Designing an antibody Fv against TsaE

How do you cover exposed hydrophobic side chains while accommodating the charges beside them? That is the problem at this site on TsaE, a tRNA threonylcarbamoyladenosine biosynthesis protein from Flavobacteriales. Its helices and loops mix aliphatic and aromatic groups with lysines and carboxylates. The structures and binding effects described here may be plausible, but all are predictions, not measurements.

Target: MKFYARNEKDLINISSDFLELMKEYKCFAFNGEMGVGKTTFISYLVKAMGIVDQVSSPTYGYVNEYESPFFGTVYHFDLYRIEDESEAYDIGIEEYIYRDNVVFIEWAEKIENLLPEDCVWINITKDDLGGRTIETEI

Starting binder: VH: QVQLVQSGAEVKKPGASVKVSCKASGYNFKLFVEHWVRQAPGQGLEWMGYIFSLFDQTKYNEKFRGKATMTSDTSASTAYMELSSLRSDDTAVYYCARLYIVLNRMDYWGQGTTVTVSS VL: DIVMTQSPSTLSASVGDRVTITCKASQDVRTYLAWYQQKPGKAPKLLISDADDLESGVPSRFSGSGSGTEFTLTISSLQPDDFATYFCQQTYSQPHTFGQGTKLEIK

Modelled complex:
């Protein structure tokens, strides 16, 4: 699948189109340069899942937890500060990525060997006009 | 353009049933939630529940559990609400409204369906 | 259930007046509060979402404010077309309850 977002309004519409994909698949790995909009797009995916509140704030900000009326519990990992797979083990990431819960993972390339085989990669790239291309193999 | 068109007015006797339809157009029906709202004569708005056809999921206001049954036909882009064992106090206008989930707003409403229950 | 209480129930005002309608929630709904206008025989029309976000095509004389448990709808200069009933709705927690309504009557 391939989408183009010129602006935030386009991201909002694209996030709604991901509902079927998020029903079928559970693990989502986000690839893209810092500042490309990974966290922003994930925030709209969270809203598209009917989430109104974050359930808890983790002490170090590694994981955000949400409760969706439709999808159940949803997790968002930001692995920017994680150095290697050993540190990811230490924070218990495997308890989350092999459950029947939707998980969004930023900087997931740091743990490629830990990811489920059916993990969906979402690639976000920025063009010269400030637009974003959002791609997945599925 | 987004539109919700409901079935026409119904006059029923006590004990009968009625099924109200809400046909959607101009959007991808399965990605939105269809809510039902009641308004008795001279009264305010009452949230009855919703159906989300993508998950075949319904949620009812407890007041209407057992009274209302909400279903949908995704291929026809149509939501339905059936009221059973009608009583005179079920006389009301019944609205469907779509919820755009990501924006958390009920932005488009059907025209309403008047159900009158009288002997 | 979250109980939404509007005040006043009925409000009489003249064209050009500033009008304020309040909505109180029985518990914190953050900013998940919508306002609707309903004219006799018509479906409700969404005016404001997220407490203060004016819907496209709604006149700028309408504004909303508040968070948590107390919210206001303000009409800065009342026009004849504003004669209607107004409802608030919380969209934070199901059931998404409505206020009982405020009937705005033109003197």
């Amino acid at each position: 699948m391939k989408f183009y977002a010129r602006n935030e309004k386009d991201l909002i519409n694209i996030s709604s189109d991901f509902l079927e994909l998020m029903k079928e698949y559970k693990c989502f790995a986000f690839n893209g340069e810092m500042g490309v909009g990974k966290t922003t797009f994930i925030s709209y995916l969270v809203k598209a899942m009917g989430i109104v509140d974050q359930v808890s704030s983790p002490t170090y900000g590694y994981v955000n937890e949400y409760e969706s009326p439709f999808f159940g519990t949803v997790y968002h990992f930001d692995l920017y500060r994680i150095e290697d797979e050993s540190e990811a083990y230490d924070i218990g990431i495997e308890e989350y990525i092999y459950r029947d819960n939707v998980v969004f993972i930023e900087w997931a390339e740091k743990i490629e060997n830990l990811l489920p085989e059916d993990c969906v990669w979402i690639n976000i790239t920025k063009d010269d006009l400030g637009g974003r291309t959002i791609e997945t193999e599925i | 353009q987004v539109q919700l068109v409901q079935s026409g007015a119904e006059v029923k006797k006590p004990g009968a049933s009625v099924k109200v339809s809400c046909k959607a157009s101009g959007y991808n029906f399965k990605l939105f939630v269809e809510h039902w709202v009641r308004q008795a004569p001279g009264q305010g708005l009452e949230w009855m529940g919703y159906i989300f056809s993508l998950f075949d999921q319904t949620k009812y206001n407890e007041k209407f559990r057992g009274k209302a049954t909400m279903t949908s036909d995704t291929s026809a882009s149509t939501a339905y609400m059936e009221l059973s064992s009608l009583r005179s106090d079920d006389t009301a206008v019944y609205y469907c409204a779509r919820l755009y989930i990501v924006l958390n707003r009920m932005d488009y409403w059907g025209q309403g369906t008047t159900v009158t229950v009288s002997s | 259930d979250i109980v939404m209480t509007q005040s006043p129930s009925t409000l009489s005002a003249s064209v050009g007046d500033r009008v304020t309608i309040t909505c109180k929630a029985s518990q914190d709904v953050r900013t998940y509060l919508a306002w609707y206008q309903q004219k006799p025989g018509k479906a409700p029309k969404l005016l404001i979402s997220d407490a203060d976000d004016l819907e496209s095509g709604v006149p700028s004389r309408f504004s909303g404010s508040g968070s948590g448990t107390e919210f206001t709808l303000t009409i800065s200069s009342l026009q004849p077309d504003d004669f209607a009933t107004y409802f608030c709705q919380q969209t934070y927690s199901q059931p998404h309850t409505f206020g009982q309504g405020t009937k705005l009557e033109i003197k």

Binder residues are marked HC (heavy chain) or LC (light chain), and unmarked residues belong to the target. Numbering is sequential along each chain, not by an antibody scheme. Each round edits the incumbent, the best design so far, beginning with the starting binder.

Round 1. Q: Relative to the incumbent, would LC Y32->W be expected to raise or lower binding? A: Lower it, most likely, and by a lot. In CDR-L1, LC Y32 rests against V52 and hydrogen-bonds to its backbone. With tryptophan, no reliable binding pose emerges. The larger ring may fit poorly, and it lacks the hydroxyl that probably makes that bond. The incumbent stays.

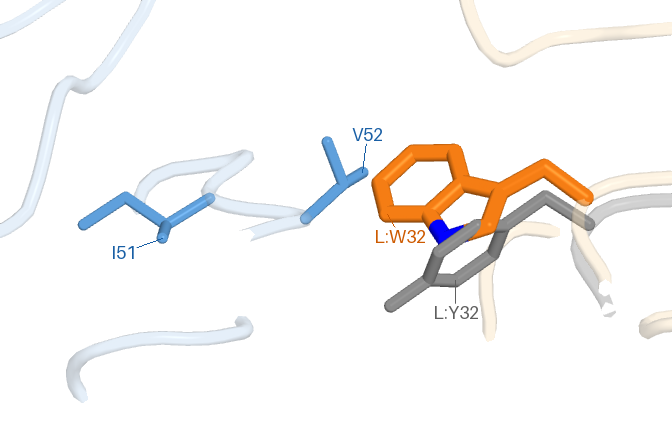
LC Y32->W is overlaid on the earlier pose near I51 and V52, with the old side chain gray, the new one orange and target residues blue. Here and below, any dashes link polar atoms that lie close in one sampled model; only those that persist from model to model count as bonds in the text.

Round 2. Q: Does HC F55->N + HC Q57->A + LC E55->Q weaken or strengthen the association? A: It is predicted to weaken it greatly. In CDR-H2, HC F55 lies against K23, F70 and F71, while HC Q57 touches F70 and hydrogen-bonds to the P69 backbone. LC E55, in CDR-L2, has no consistent target contact. The variant cannot be placed with confidence and is dropped. Lost cover around F70 is a reasonable explanation, but the edits cannot be judged separately.

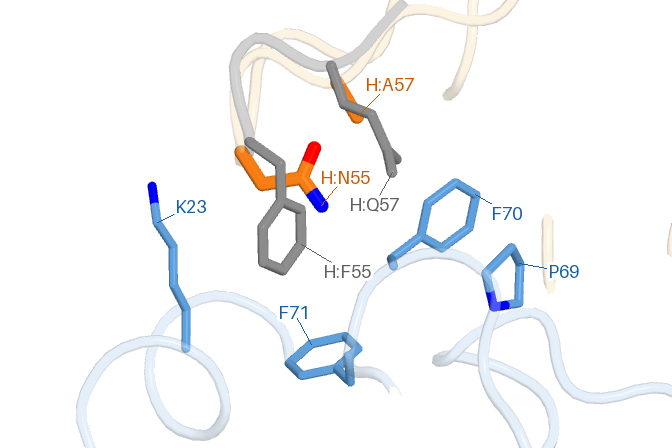
HC F55->N + HC Q57->A is overlaid on the earlier pose beside K23, P69, F70 and F71.

Round 3. Q: Would swapping the incumbent for the HC L31->Y variant improve our hit? A: No, it is a large predicted setback. HC L31, in CDR-H1, makes a hydrophobic contact with L19. The tyrosine variant has no dependable pose, perhaps because a long, rigid ring with a polar tip cannot use the same space. Leucine stays.

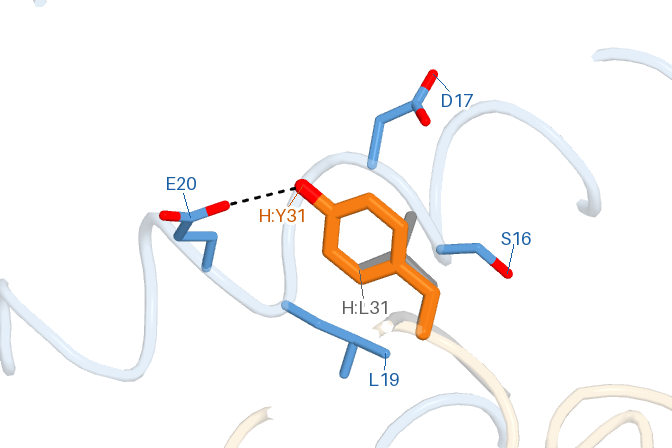
HC L31->Y is shown with S16, D17, L19 and E20.

Round 4. Q: What happens to binding in the LC Y32->Q variant? A: It is expected to fall sharply. Glutamine can form hydrogen bonds, but lacks the ring that LC Y32 lays against V52, and the modelled complex becomes uncertain. Since tryptophan also fares badly, this position seems to need tyrosine's particular combination of shape and hydroxyl. The edit is discarded.

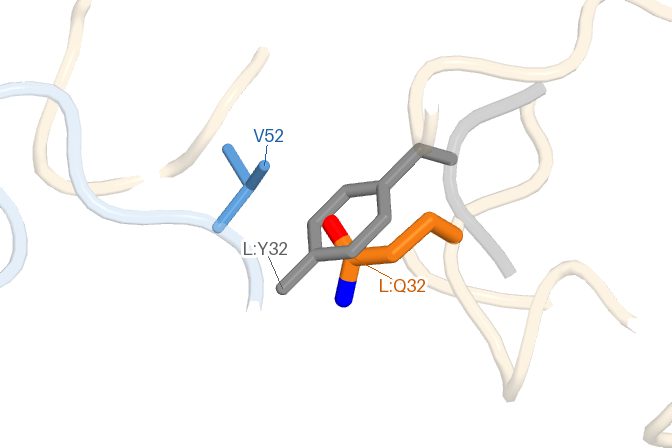
LC Y32->Q is shown beside V52.

Round 5. Q: Does HC F52->M + HC I101->Y + HC V102->Y retain, exceed or fall short of the incumbent's binding? A: It falls far short in the prediction. HC F52 in CDR-H2 meets F70. In CDR-H3, HC I101 touches A48 and F70, and HC V102 touches I12, K47 and A48. No trustworthy pose remains after the edits. The tyrosines may crowd the helices, or the lost HC F52 ring may matter. None of the edits is kept.

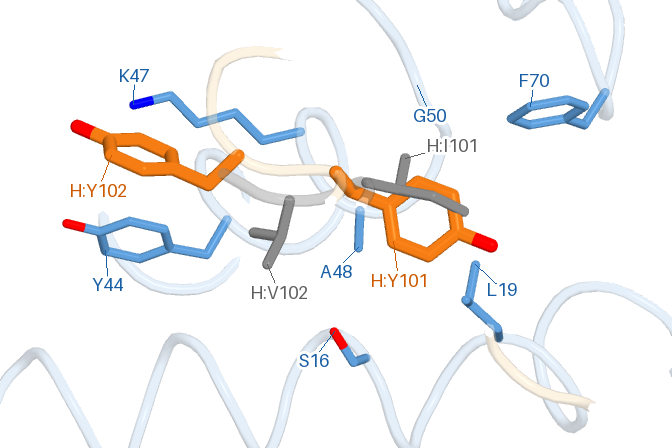
HC I101->Y + HC V102->Y is overlaid on the earlier pose among residues including Y44, K47, A48 and F70.

Round 6. Q: Could HC Q57->M + HC Y100->S + LC Y32->V change the binder's grip? A: Yes, the predicted grip loosens greatly. The original side chains hydrogen-bond to the P69 backbone, N13 and the V52 backbone, respectively. Methionine and valine are ill equipped to replace those bonds, and serine in CDR-H3 may be too short. With no reliable pose and several edits at once, the cause stays open. The incumbent holds.

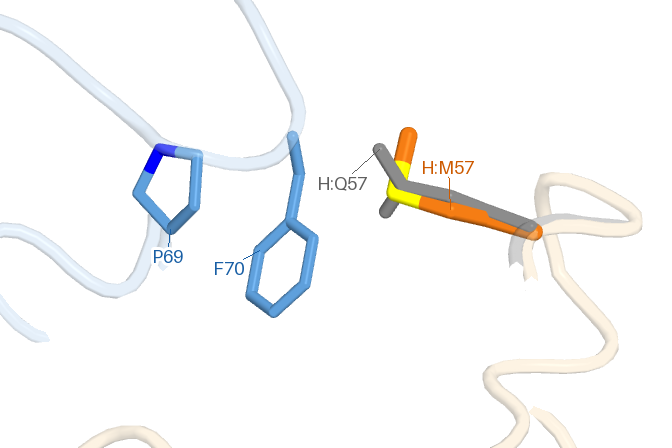
HC Q57->M is shown with P69 and F70.

Round 7. Q: Would HC F55->R be expected to raise or lower binding? A: Lower it steeply, most likely. The HC F55 ring sits among K23, F70 and F71, whereas the arginine variant finds no convincing placement. A positive charge is plausibly unwelcome in a largely nonpolar contact next to a lysine. The edit is dropped.

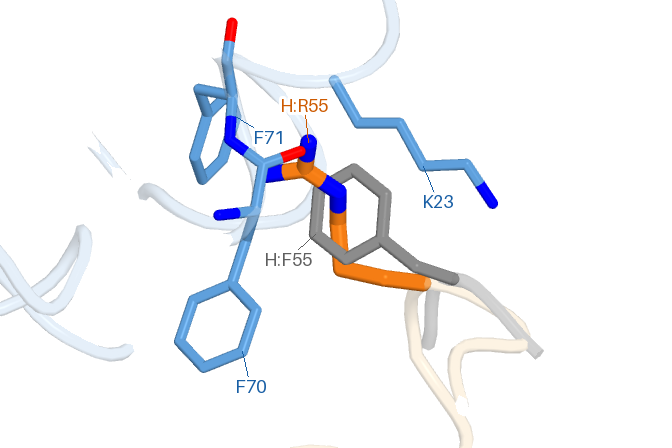
HC F55->R is overlaid on the earlier pose near K23, F70 and F71.

Round 8. Q: Does HC I101->L weaken or strengthen the association? A: It strengthens the computed association greatly. Leucine touches A48 and F70, just as isoleucine does, so the contacts alone do not explain the gain. Moving the branch point one carbon away from the backbone may let the same hydrophobic volume settle better between helix and loop. This variant becomes the incumbent.

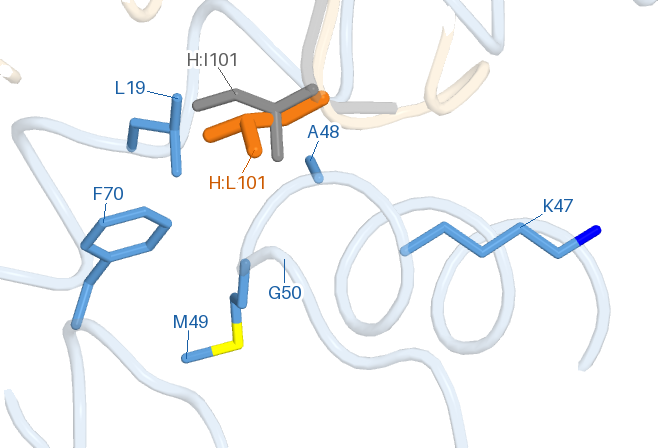
HC I101->L is shown with L19, K47, A48, M49, G50 and F70.

Round 9. Q: Would swapping the incumbent for HC F55->M + HC Q57->K + HC Y100->F improve our hit? A: Yes, it is a predicted improvement. HC M55 keeps the contacts with K23, F70 and F71, so an aromatic ring appears unnecessary there. HC K57 still touches F70 but gives up the bond to the P69 backbone. HC F100 trades the N13 hydrogen bond for packing against I12, and nearby HC V102 loses contact with K47. Better nonpolar fit may outweigh the lost bonds, though no single edit can take the credit. All three carry forward.

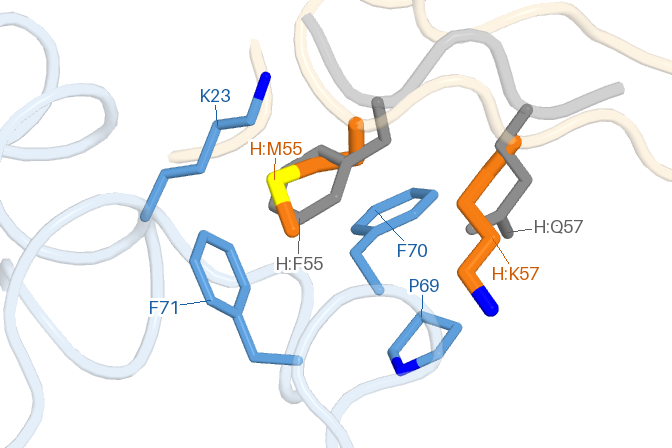
HC F55->M + HC Q57->K is shown with K23, P69, F70 and F71.

Round 10. Q: What happens to binding with HC E34->Y + HC M55->E + HC L101->P? A: Predicted binding drops sharply, and the binder adopts a different pose. HC E55 leaves K23, F70 and F71 to touch G61 and form a salt bridge with R81. HC P101 meets Y60 and Y62 instead of A48 and F70. HC position 34, in CDR-H1, makes no stable contact before or after. Adding a charge and constraining CDR-H3 with proline may together spoil the original fit. The incumbent stays.

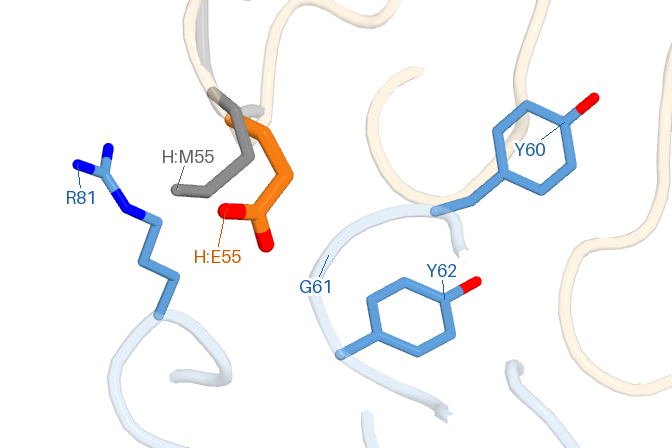
HC M55->E is shown near Y60, G61, Y62 and R81, with the old binder overlaid on the new pose.

Round 11. Q: Does HC V102->R retain, exceed or fall short of the incumbent's binding? A: It is computed to fall far short. Arginine keeps valine's contacts with I12, Y44 and A48 and adds K47. LC Y32 also gains a hydrogen bond to K47, but HC L103 loses its hold on I12. A long, charged side chain may be costly to bury here and may disturb its neighbor. Added contacts need not mean a better design, and valine stays.

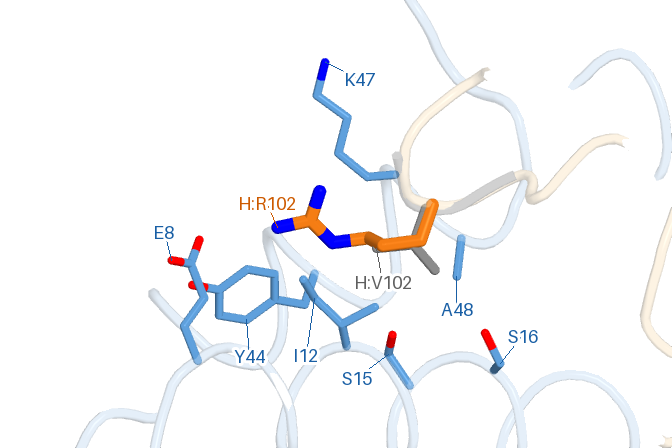
HC V102->R is shown among residues including I12, Y44, K47 and A48.

Round 12. Q: Could HC L54->H change the binder's grip? A: Yes, the modelled grip becomes much looser. In CDR-H2, HC L54 lies against L19, E20 and K23, and its backbone hydrogen-bonds to K23. Histidine preserves all this and adds a bond to the L19 backbone, so the contacts do not account for the loss. Stripping water from the polar ring may cost more than the new bond repays. The edit is discarded.

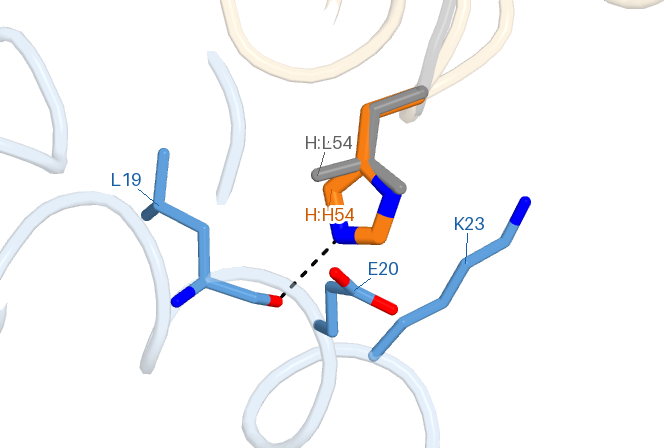
HC L54->H is shown with L19, E20 and K23.

Round 13. Q: Would HC Y50->W be expected to raise or lower binding? A: Neither; predicted binding is about the same. Either ring at this CDR-H2 position rests against F70, and in the variant HC K57 gains a hydrogen bond to the F70 backbone. There seems to be room for a larger aromatic group, but no clear reward. The incumbent keeps its tyrosine.

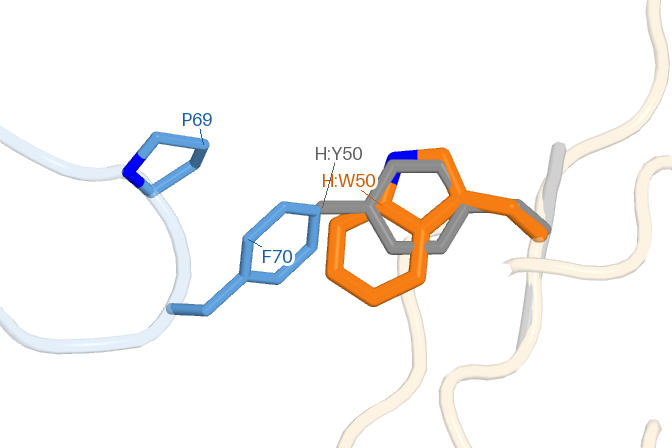
HC Y50->W is shown with P69 and F70.

Round 14. Q: Does HC F52->I weaken or strengthen the association? A: It is predicted to weaken it severely. HC F52 contacts F70, and with isoleucine the binder can no longer be placed reliably. Hydrophobicity alone seems insufficient, and the ring's reach or flat face may be needed. That reading also fits round 5, where methionine is one of several edits. Phenylalanine stays.

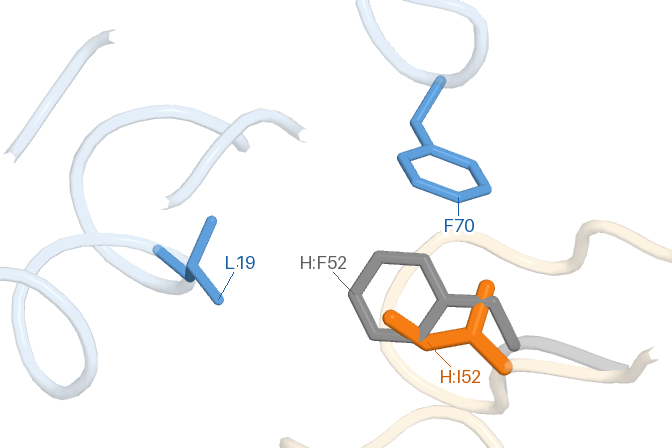
HC F52->I is overlaid on the earlier pose near L19 and F70.

Round 15. Q: Would swapping the incumbent for the LC P95->T variant improve our hit? A: Yes, an improvement is predicted. Neither residue at this CDR-L3 position makes a steady target contact, but neighboring LC Q94 now reaches P69. Removing proline's backbone constraint may let the loop adjust toward the target. The edit is kept.

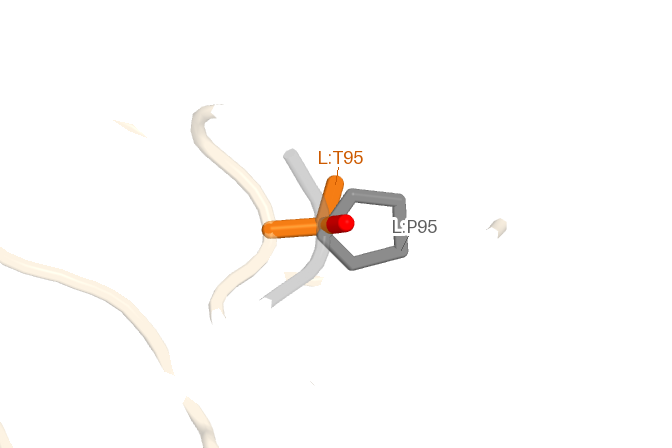
LC P95->T is shown with no target residue close enough to draw.

The best design overall carries HC F55->M + HC Q57->K + HC Y100->F + HC I101->L + LC P95->T. It is predicted to be far better than the start, and its interface is modelled with confidence.

Final binder: VH: QVQLVQSGAEVKKPGASVKVSCKASGYNFKLFVEHWVRQAPGQGLEWMGYIFSLMDKTKYNEKFRGKATMTSDTSASTAYMELSSLRSDDTAVYYCARLFLVLNRMDYWGQGTTVTVSS VL: DIVMTQSPSTLSASVGDRVTITCKASQDVRTYLAWYQQKPGKAPKLLISDADDLESGVPSRFSGSGSGTEFTLTISSLQPDDFATYFCQQTYSQTHTFGQGTKLEIK

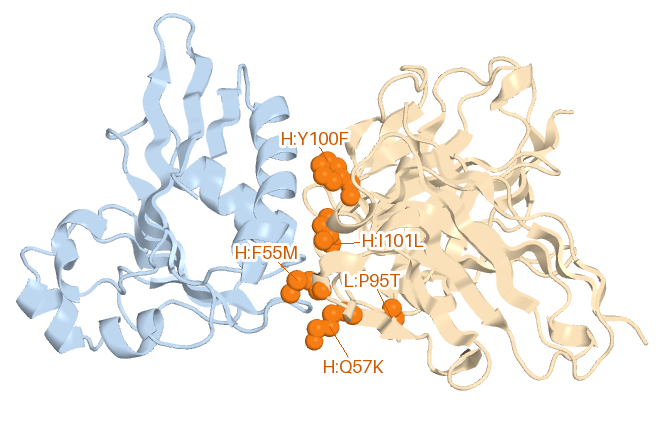
The whole final complex shows the target in pale blue, the binder in pale orange and side chains that differ from the start as orange spheres.

What does this target want from a binder? The predictions favor well-fitted nonpolar cover around F70: phenylalanine at HC 52, tyrosine or tryptophan at HC 50, and leucine at HC 101. HC 55 accepts phenylalanine or methionine, the latter favored in combination with HC K57 and HC F100. Along the helices, they favor HC L54 against L19, E20 and K23, with HC F100, compact HC V102 and HC L103 around I12.

On the light chain, the predictions favor tyrosine at LC 32 against V52, and threonine over proline at LC 95. The best design also retains salt bridges from HC K30 to E20 and LC R30 to D53, plus a hydrogen bond from LC Y92 to D53, although no round tests them.

The predictions argue against charge at HC 55, bulky or charged residues at HC 102, polar rings in place of the leucines at HC 31 and HC 54, and loss of the HC F52 ring. An extra hydrogen bond appears to be a poor trade here when it costs a good hydrophobic fit.